The target was an SCP-like extracellular protein from unclassified Legionellales, or possibly one domain of it.

Target sequence: MRDVNQYRQQHGLKKLTLKSAISSQAEKHSLEMAKHQVPFGHTGFMARVKAIYRHTDKPQGAAENVAYNYKDGHIVVKNWLKSPHHLANIRGHYNYTGIGIARDKNGKLYFTQIFLRG

Starting minibinder sequence: MEEEILRRVEEMIKTGVPAHIEFPPDVDLKELGNIVDKLTEKFPFISPQSSYSIDENGNIKTDLVVQKPQN

The two are predicted to dock like this:
């Protein structure tokens, strides 16, 4: 989380506000992927967004980055910054974010970061 | 779609150049994810990452990057 906001600050972008409701959905998704209850990727993303905005207006934009089998979160963000579309999500016009991490049976990590513009 | 993703991943394994694949907005996310799960089972050393976005006009972007594990 700190690495994304450090990048944004260094490049003249507003810091993202961490929201526990978003992080809860990101962690749930990482855990479901780690348990093989859902496949790797973005299946169910709109349901995650709807769960965050249950009773409010639709978000003006939403994005998700996922990763698997990276050593830690610093390495994940470093690699997302090298990937044009993952970088586009990190640089995007969002104001809220959340991050979730889960470990699978082999000790390997799933990462999910959700970006919302509320 | 599975055959092309497998070919790209096998090429990445041989060359070390990360595989980057962009998908149309209507890609089946469950099918894509199932393919990636099969590949990580077959090649336990690979490290996939995927991005997804929906803008205010409903425009969707989806990609997959697969590379070797990071130190």
């Amino acid at each position: 989380m700190r690495d994304v906001n450090q990048y944004r600050q260094q490049h003249g972008l507003k810091k993202l506000t961490l929201k526990s409701a978003i992080s809860s959905q990101a962690e749930k998704h990482s855990l479901e992927m780690a348990k093989h209850q859902v496949p790797f990727g973005h299946t169910g993303f709109m349901a995650r967004v709807k769960a965050i905005y249950r009773h409010t207006d639709k978000p003006q934009g939403a994005a998700e980055n996922v990763a698997y089998n990276y050593k830690d979160g610093h390495i994940v963000v470093k690699n997302w910054l090298k990937s044009p579309h993952h970088l586009a999500n990190i640089r995007g016009h969002y104001n809220y974010t959340g991050i979730g991490i889960a470990r699978d049976k082999n000790g390997k990590l799933y990462f999910t970061q959700i970006f919302l513009r509320g | 779609m599975e055959e092309e993703i497998l070919r790209r991943v096998e090429e990445m394994i041989k060359t070390g150049v990360p595989a980057h694949i962009e998908f149309p907005p209507d890609v089946d996310l469950k099918e894509l994810g199932n393919i990636v799960d099969k590949l990580t089972e077959k090649f336990p050393f690979i490290s996939p990452q995927s991005s997804y976005s929906i803008d205010e006009n409903g425009n969707i972007k989806t990609d997959l990057v697969v590379q070797k594990p990071q130190n």

All structures and effects on binding described here came from computer prediction, not from laboratory measurement.

In the first trial, the model indicated that D37I probably did not alter affinity, so the starting design remained the parent, the best design so far. Asp37, in the binder's second helix, had rested against target Pro39 and hydrogen-bonded to the backbone of Phe40. Isoleucine kept only the proline contact, suggesting that the bond was dispensable.

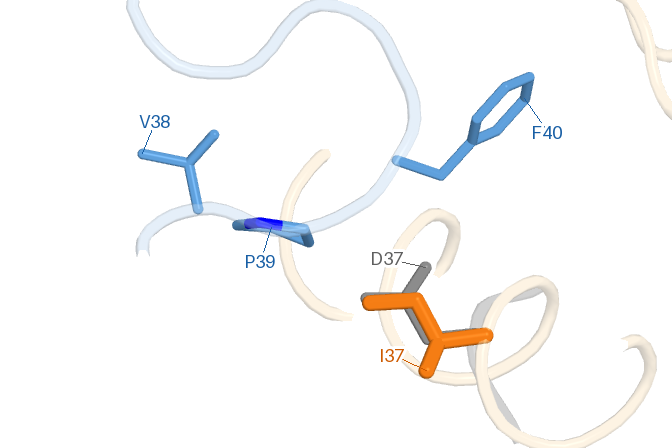
D37I is shown beside target Val38, Pro39 and Phe40, with the old side chain gray, the new one orange and target residues blue. Each close-up shows one of several predicted models, with close polar atoms joined by dashes; the text goes by what most predictions agree on, which may be fewer bonds.

I46M, in the binder's second strand, was predicted to be neutral for binding and was not kept. Both residues bonded to target Asn69 through their backbone, which a side-chain swap can leave intact. Binder Phe45 gained a backbone hydrogen bond to the same asparagine, without evident benefit.

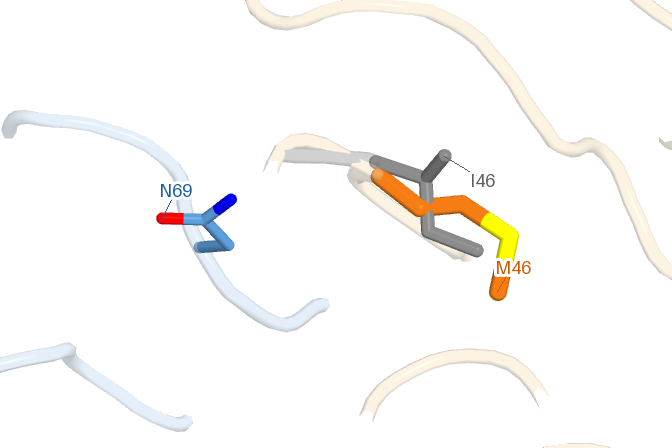
I46M is shown with target Asn69.

Introduced further along that strand, I54Y was a neutral change for modelled binding and was set aside. Tyrosine lost the isoleucine's packing against target Met46 but preserved the backbone pairing with Ala62. The pairing may have mattered more than the hydrophobic contact.

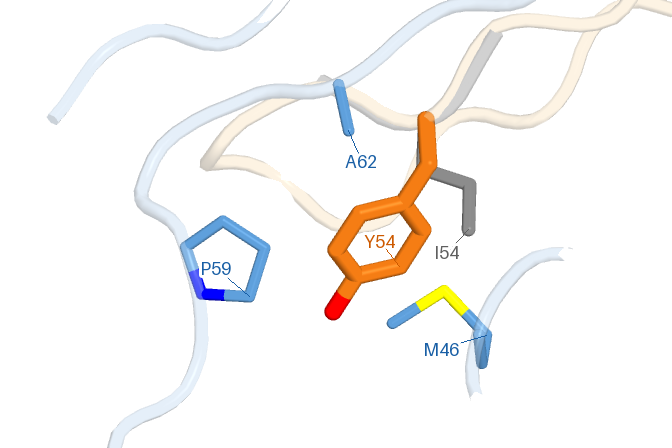
I54Y is shown with target Met46, Pro59 and Ala62.

What S50Q produced, in the middle of the same strand, was unaltered predicted binding, and the parent stayed. Ser50 had lain against target Phe40 and His42, with backbone hydrogen bonds to His42, Val66 and His86. Glutamine retained all of these and lost only the side-chain bond to His42, so the serine hydroxyl appeared inessential.

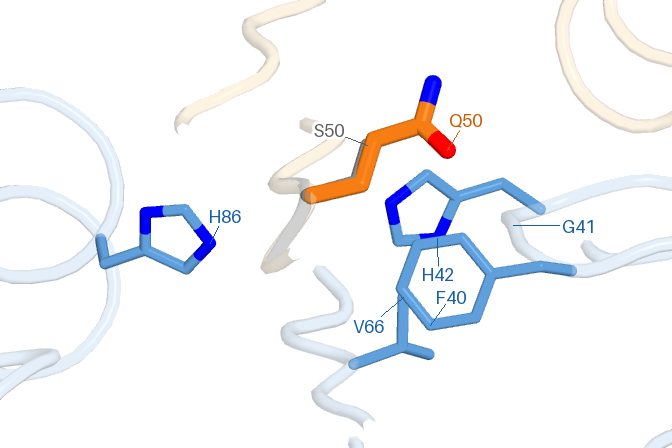
S50Q is shown with target Phe40, His42, Val66 and His86.

The D63E change, in the binder's third strand, was computed to be neutral for binding and was not adopted. Asp63 had leaned on target His85. The longer glutamate did likewise and added hydrogen bonds to Ser83 and the His85 backbone. Such bonds may gain little when polar groups must give up water to form them.

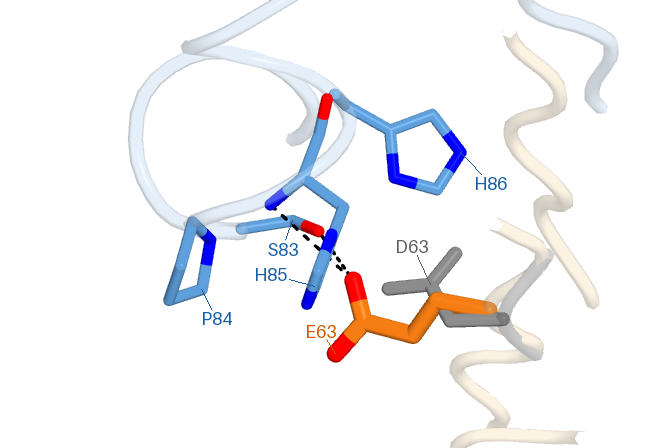
D63E is shown with target Ser83, His85 and His86.

The E56R variant was no different from the parent in predicted binding and went no further. Either residue in this binder loop lay against target Gln60 and paired with its backbone. Neither interaction required a particular charge, which could explain why the reversal was tolerated.

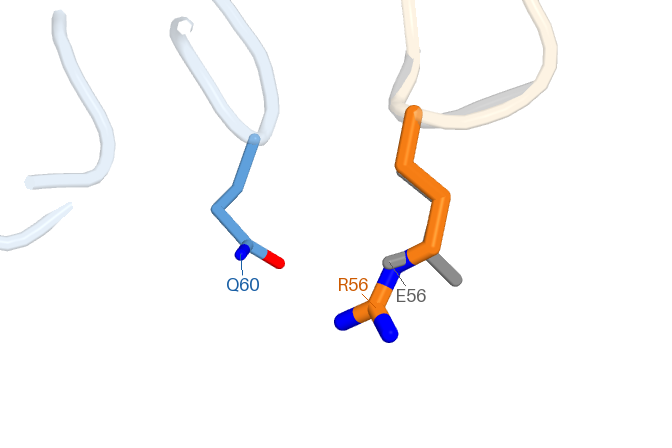
E56R is shown with target Gln60.

According to the model, Q70G probably left affinity unchanged, and it was not retained. Gln70, in the binder's C-terminal tail, had touched target Ile75 and Asn79, whereas glycine made no lasting contact. That peripheral packing apparently contributed little.

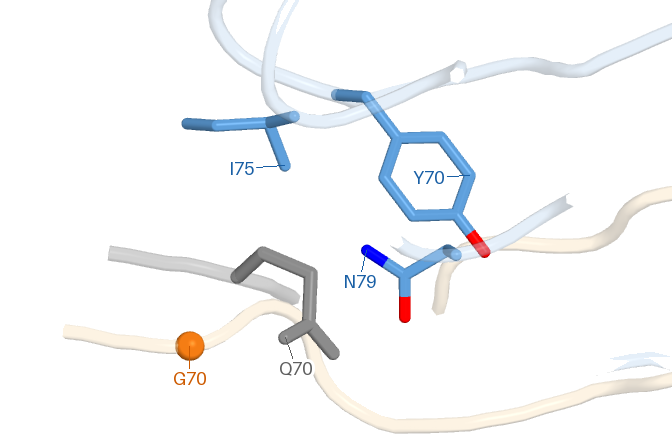
Q70G is shown with target Tyr70, Ile75 and Asn79.

E22D, in the binder's first strand, was neutral for predicted binding, so glutamate stayed. Glu22 had both packed against and hydrogen-bonded to target His85, which the shorter aspartate only grazed. Binder Gln49 also lost its hydrogen bond to target Trp80. Neither bond seemed critical.

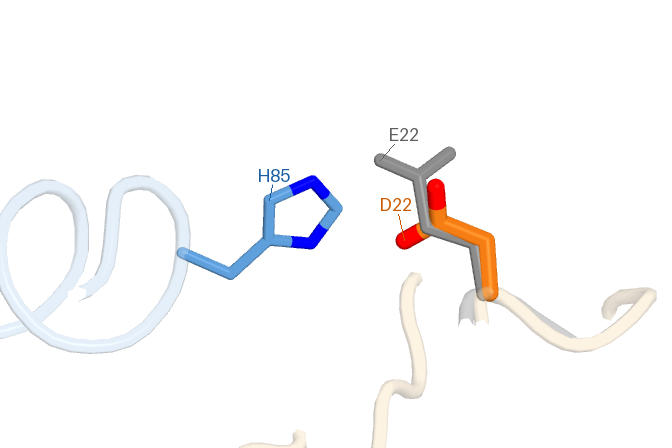
E22D is shown with target His85.

Placed in the loop before the binder's second strand, F45L was a neutral change in the model and was dropped. Phenylalanine and leucine alike only brushed target Asn69, so little was at stake locally. Binder Glu56 lost its packing on target Gln60, at no apparent cost.

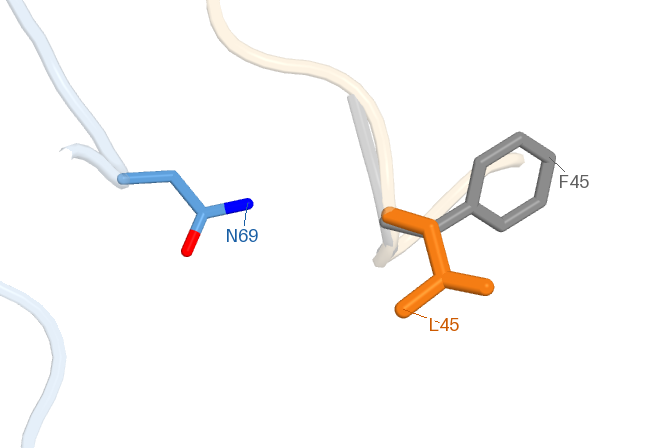
F45L is shown with target Asn69.

What S50I produced was weaker predicted binding, and the parent kept its serine. Isoleucine preserved the position's backbone bonds and added packing against target Val66, but could not hydrogen-bond to His42 through its side chain. Elsewhere, binder Asp37 lost contact with target Pro39, and binder Ser51 lost its backbone bond to target His42. Since glutamine had been tolerated without the side-chain bond, the likelier problem was a branched, nonpolar group fitting poorly beside the histidine.

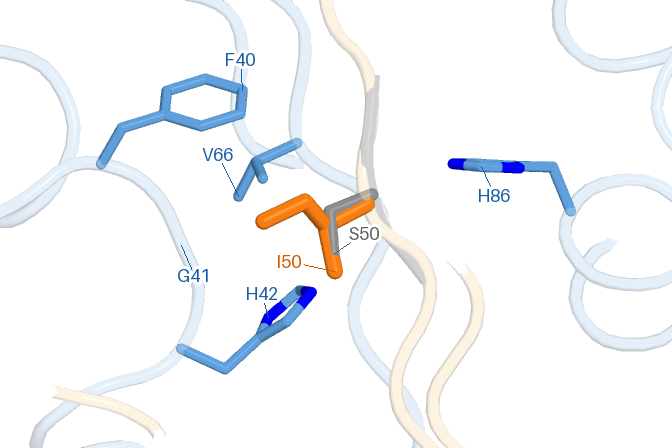
S50I is shown with target Phe40, His42, Val66 and His86.

The S50Y change hurt modelled binding and was discarded. Tyrosine lay against target Phe40, Gly41 and His42 and kept the backbone bonds, but lacked serine's side-chain bond. Binder Ser51 again lost its bond to target His42, while binder Gln49 exchanged a hydrogen bond to target Tyr70 for packing on Asn79. The site seemed to accept a small or flexible polar residue more readily than rigid bulk, which may have disturbed the neighboring residues.

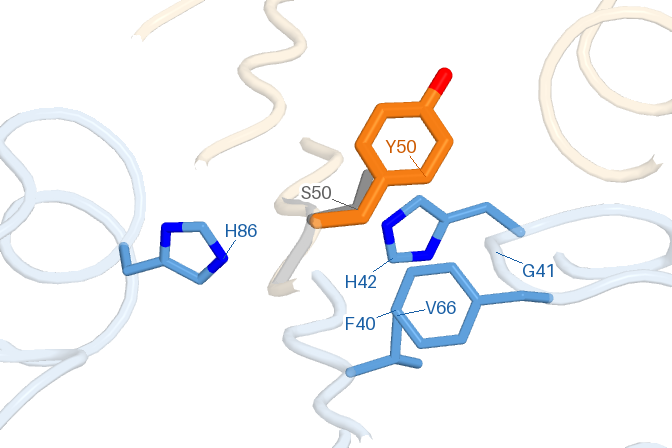
S50Y is shown with target Phe40, Gly41, His42, Val66 and His86.

The L29I variant, altered in the second helix, matched the parent in predicted binding and was not kept. Both isomers packed against target His42. Backbone hydrogen bonds from binder Lys30 to target Thr43 and from binder Ser51 to target His42 disappeared. Loss of the Ser51 bond alone was therefore unlikely to explain the setbacks at position 50.

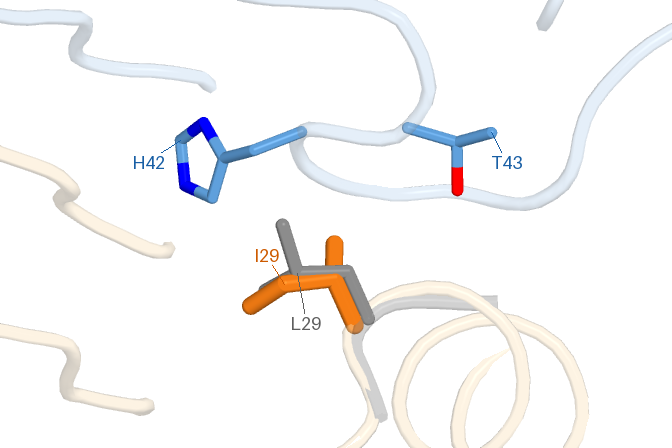
L29I is shown with target His42 and Thr43.

Per the model, P69Y probably boosted affinity, and this variant became the parent. Pro69, in the binder's tail, had scarcely reached target Asn69. Tyrosine settled against both that asparagine and target Tyr70. Its broad ring plausibly covered surface that the compact proline had left exposed, and removing proline's backbone constraint may also have helped.

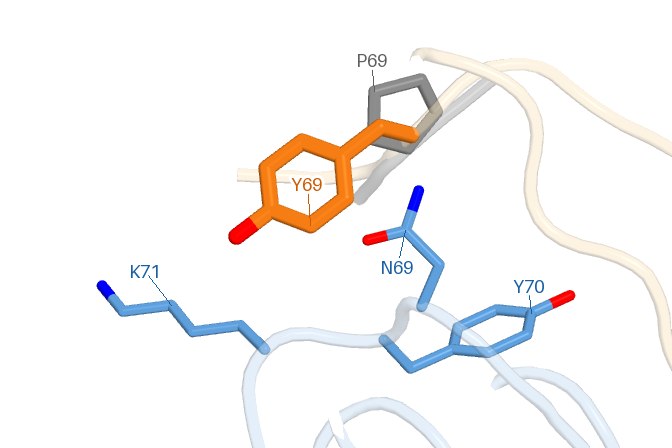
P69Y is shown with target Asn69, Tyr70 and Lys71.

Y69K was predicted to be neutral for binding relative to this new parent, so tyrosine was retained. Lysine gave up the contact with target Tyr70 but still lay against Asn69 and now hydrogen-bonded to it. An aromatic ring thus seemed optional, and what the two residues shared was enough reach to engage the asparagine.

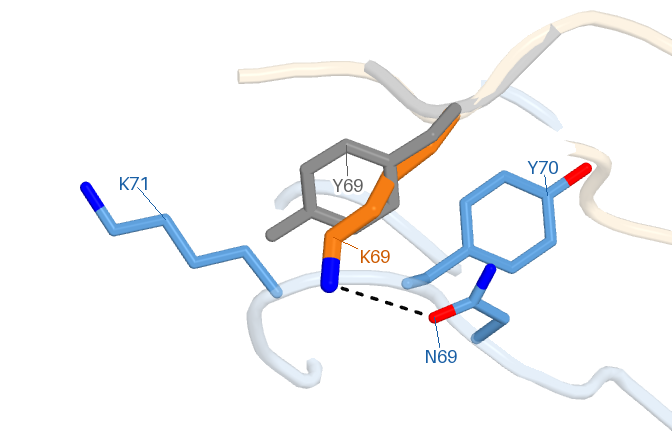
Y69K is shown with target Asn69, Tyr70 and Lys71.

Introduced into the binder's third strand, L64A was a neutral change for computed binding and was not carried forward. Leu64 had made only glancing contact with target Phe40, and alanine made no stable contact. The mutation evidently removed little from the interface.

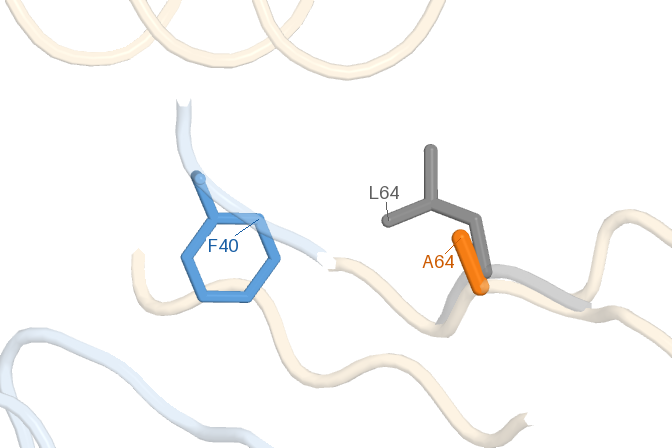
L64A is shown with target Phe40.

What Q49M produced was tighter predicted binding, and the mutation was kept. Gln49, in the binder's second strand, had packed against target Ala67, Trp80 and His86 and hydrogen-bonded to Tyr70 and Trp80. Methionine gave up those bonds but kept the packing and extended it to Tyr70 and Asn79. Binder Lys30 also gained contact with target Pro39. A flexible, nonpolar side chain probably suited this largely aromatic pocket better than an amide, which is costly to strip of water.

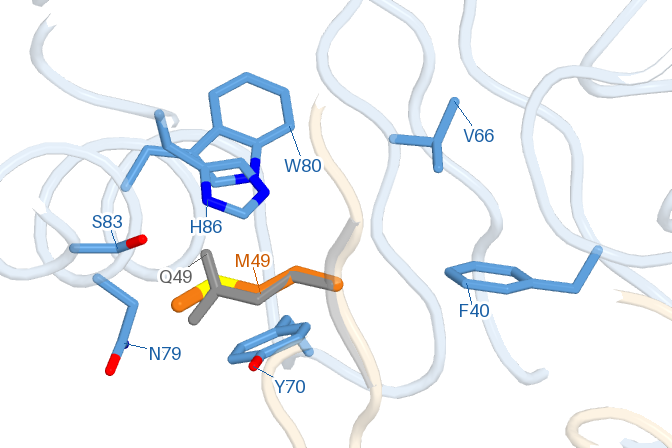
Q49M is shown with target Tyr70, Asn79, Trp80 and His86.

The best design overall combined P69Y and Q49M. It was predicted to bind far better than the starting design, and its interface was modelled with confidence.

Final sequence: MEEEILRRVEEMIKTGVPAHIEFPPDVDLKELGNIVDKLTEKFPFISPMSSYSIDENGNIKTDLVVQKYQN

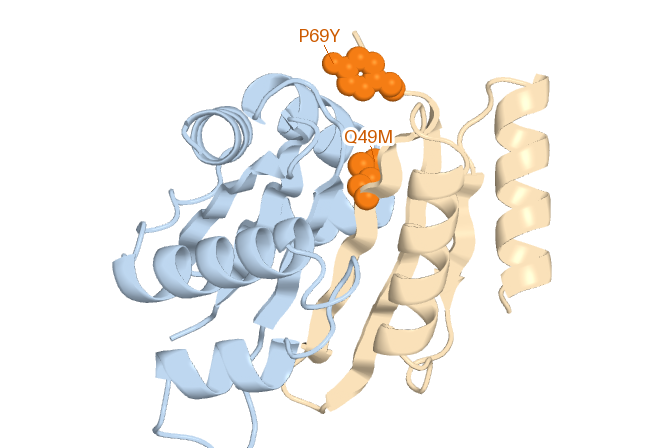
The final complex is shown with the target pale blue, the binder pale orange and the side chains that differ from the start as orange spheres.

The predictions favored a binder built around an extended strand, with binder Pro48, Ser50, Tyr52 and Ile54 pairing through their backbones with target Tyr68, Val66, Glu64 and Ala62. Alongside it, the binder's second helix covered target Pro39, Phe40, His42 and Tyr68, while binder Glu22 and Asp63 met target His85.

The side chains that mattered most in these trials were at binder positions 49, 50 and 69. Position 49 favored flexible, hydrophobic methionine among target Tyr70, Trp80 and His86. Position 50 favored a small or flexible polar residue, serine or glutamine, beside target His42. Position 69 favored a side chain long enough to engage target Asn69, with tyrosine and lysine serving about equally.

The predictions argued against branched hydrophobic or aromatic bulk at position 50 and against proline at position 69. They also gave little reason to pursue extra hydrogen bonds for their own sake, since adding them at position 63 left modelled binding about the same, whereas trading them for closer packing at position 49 improved it.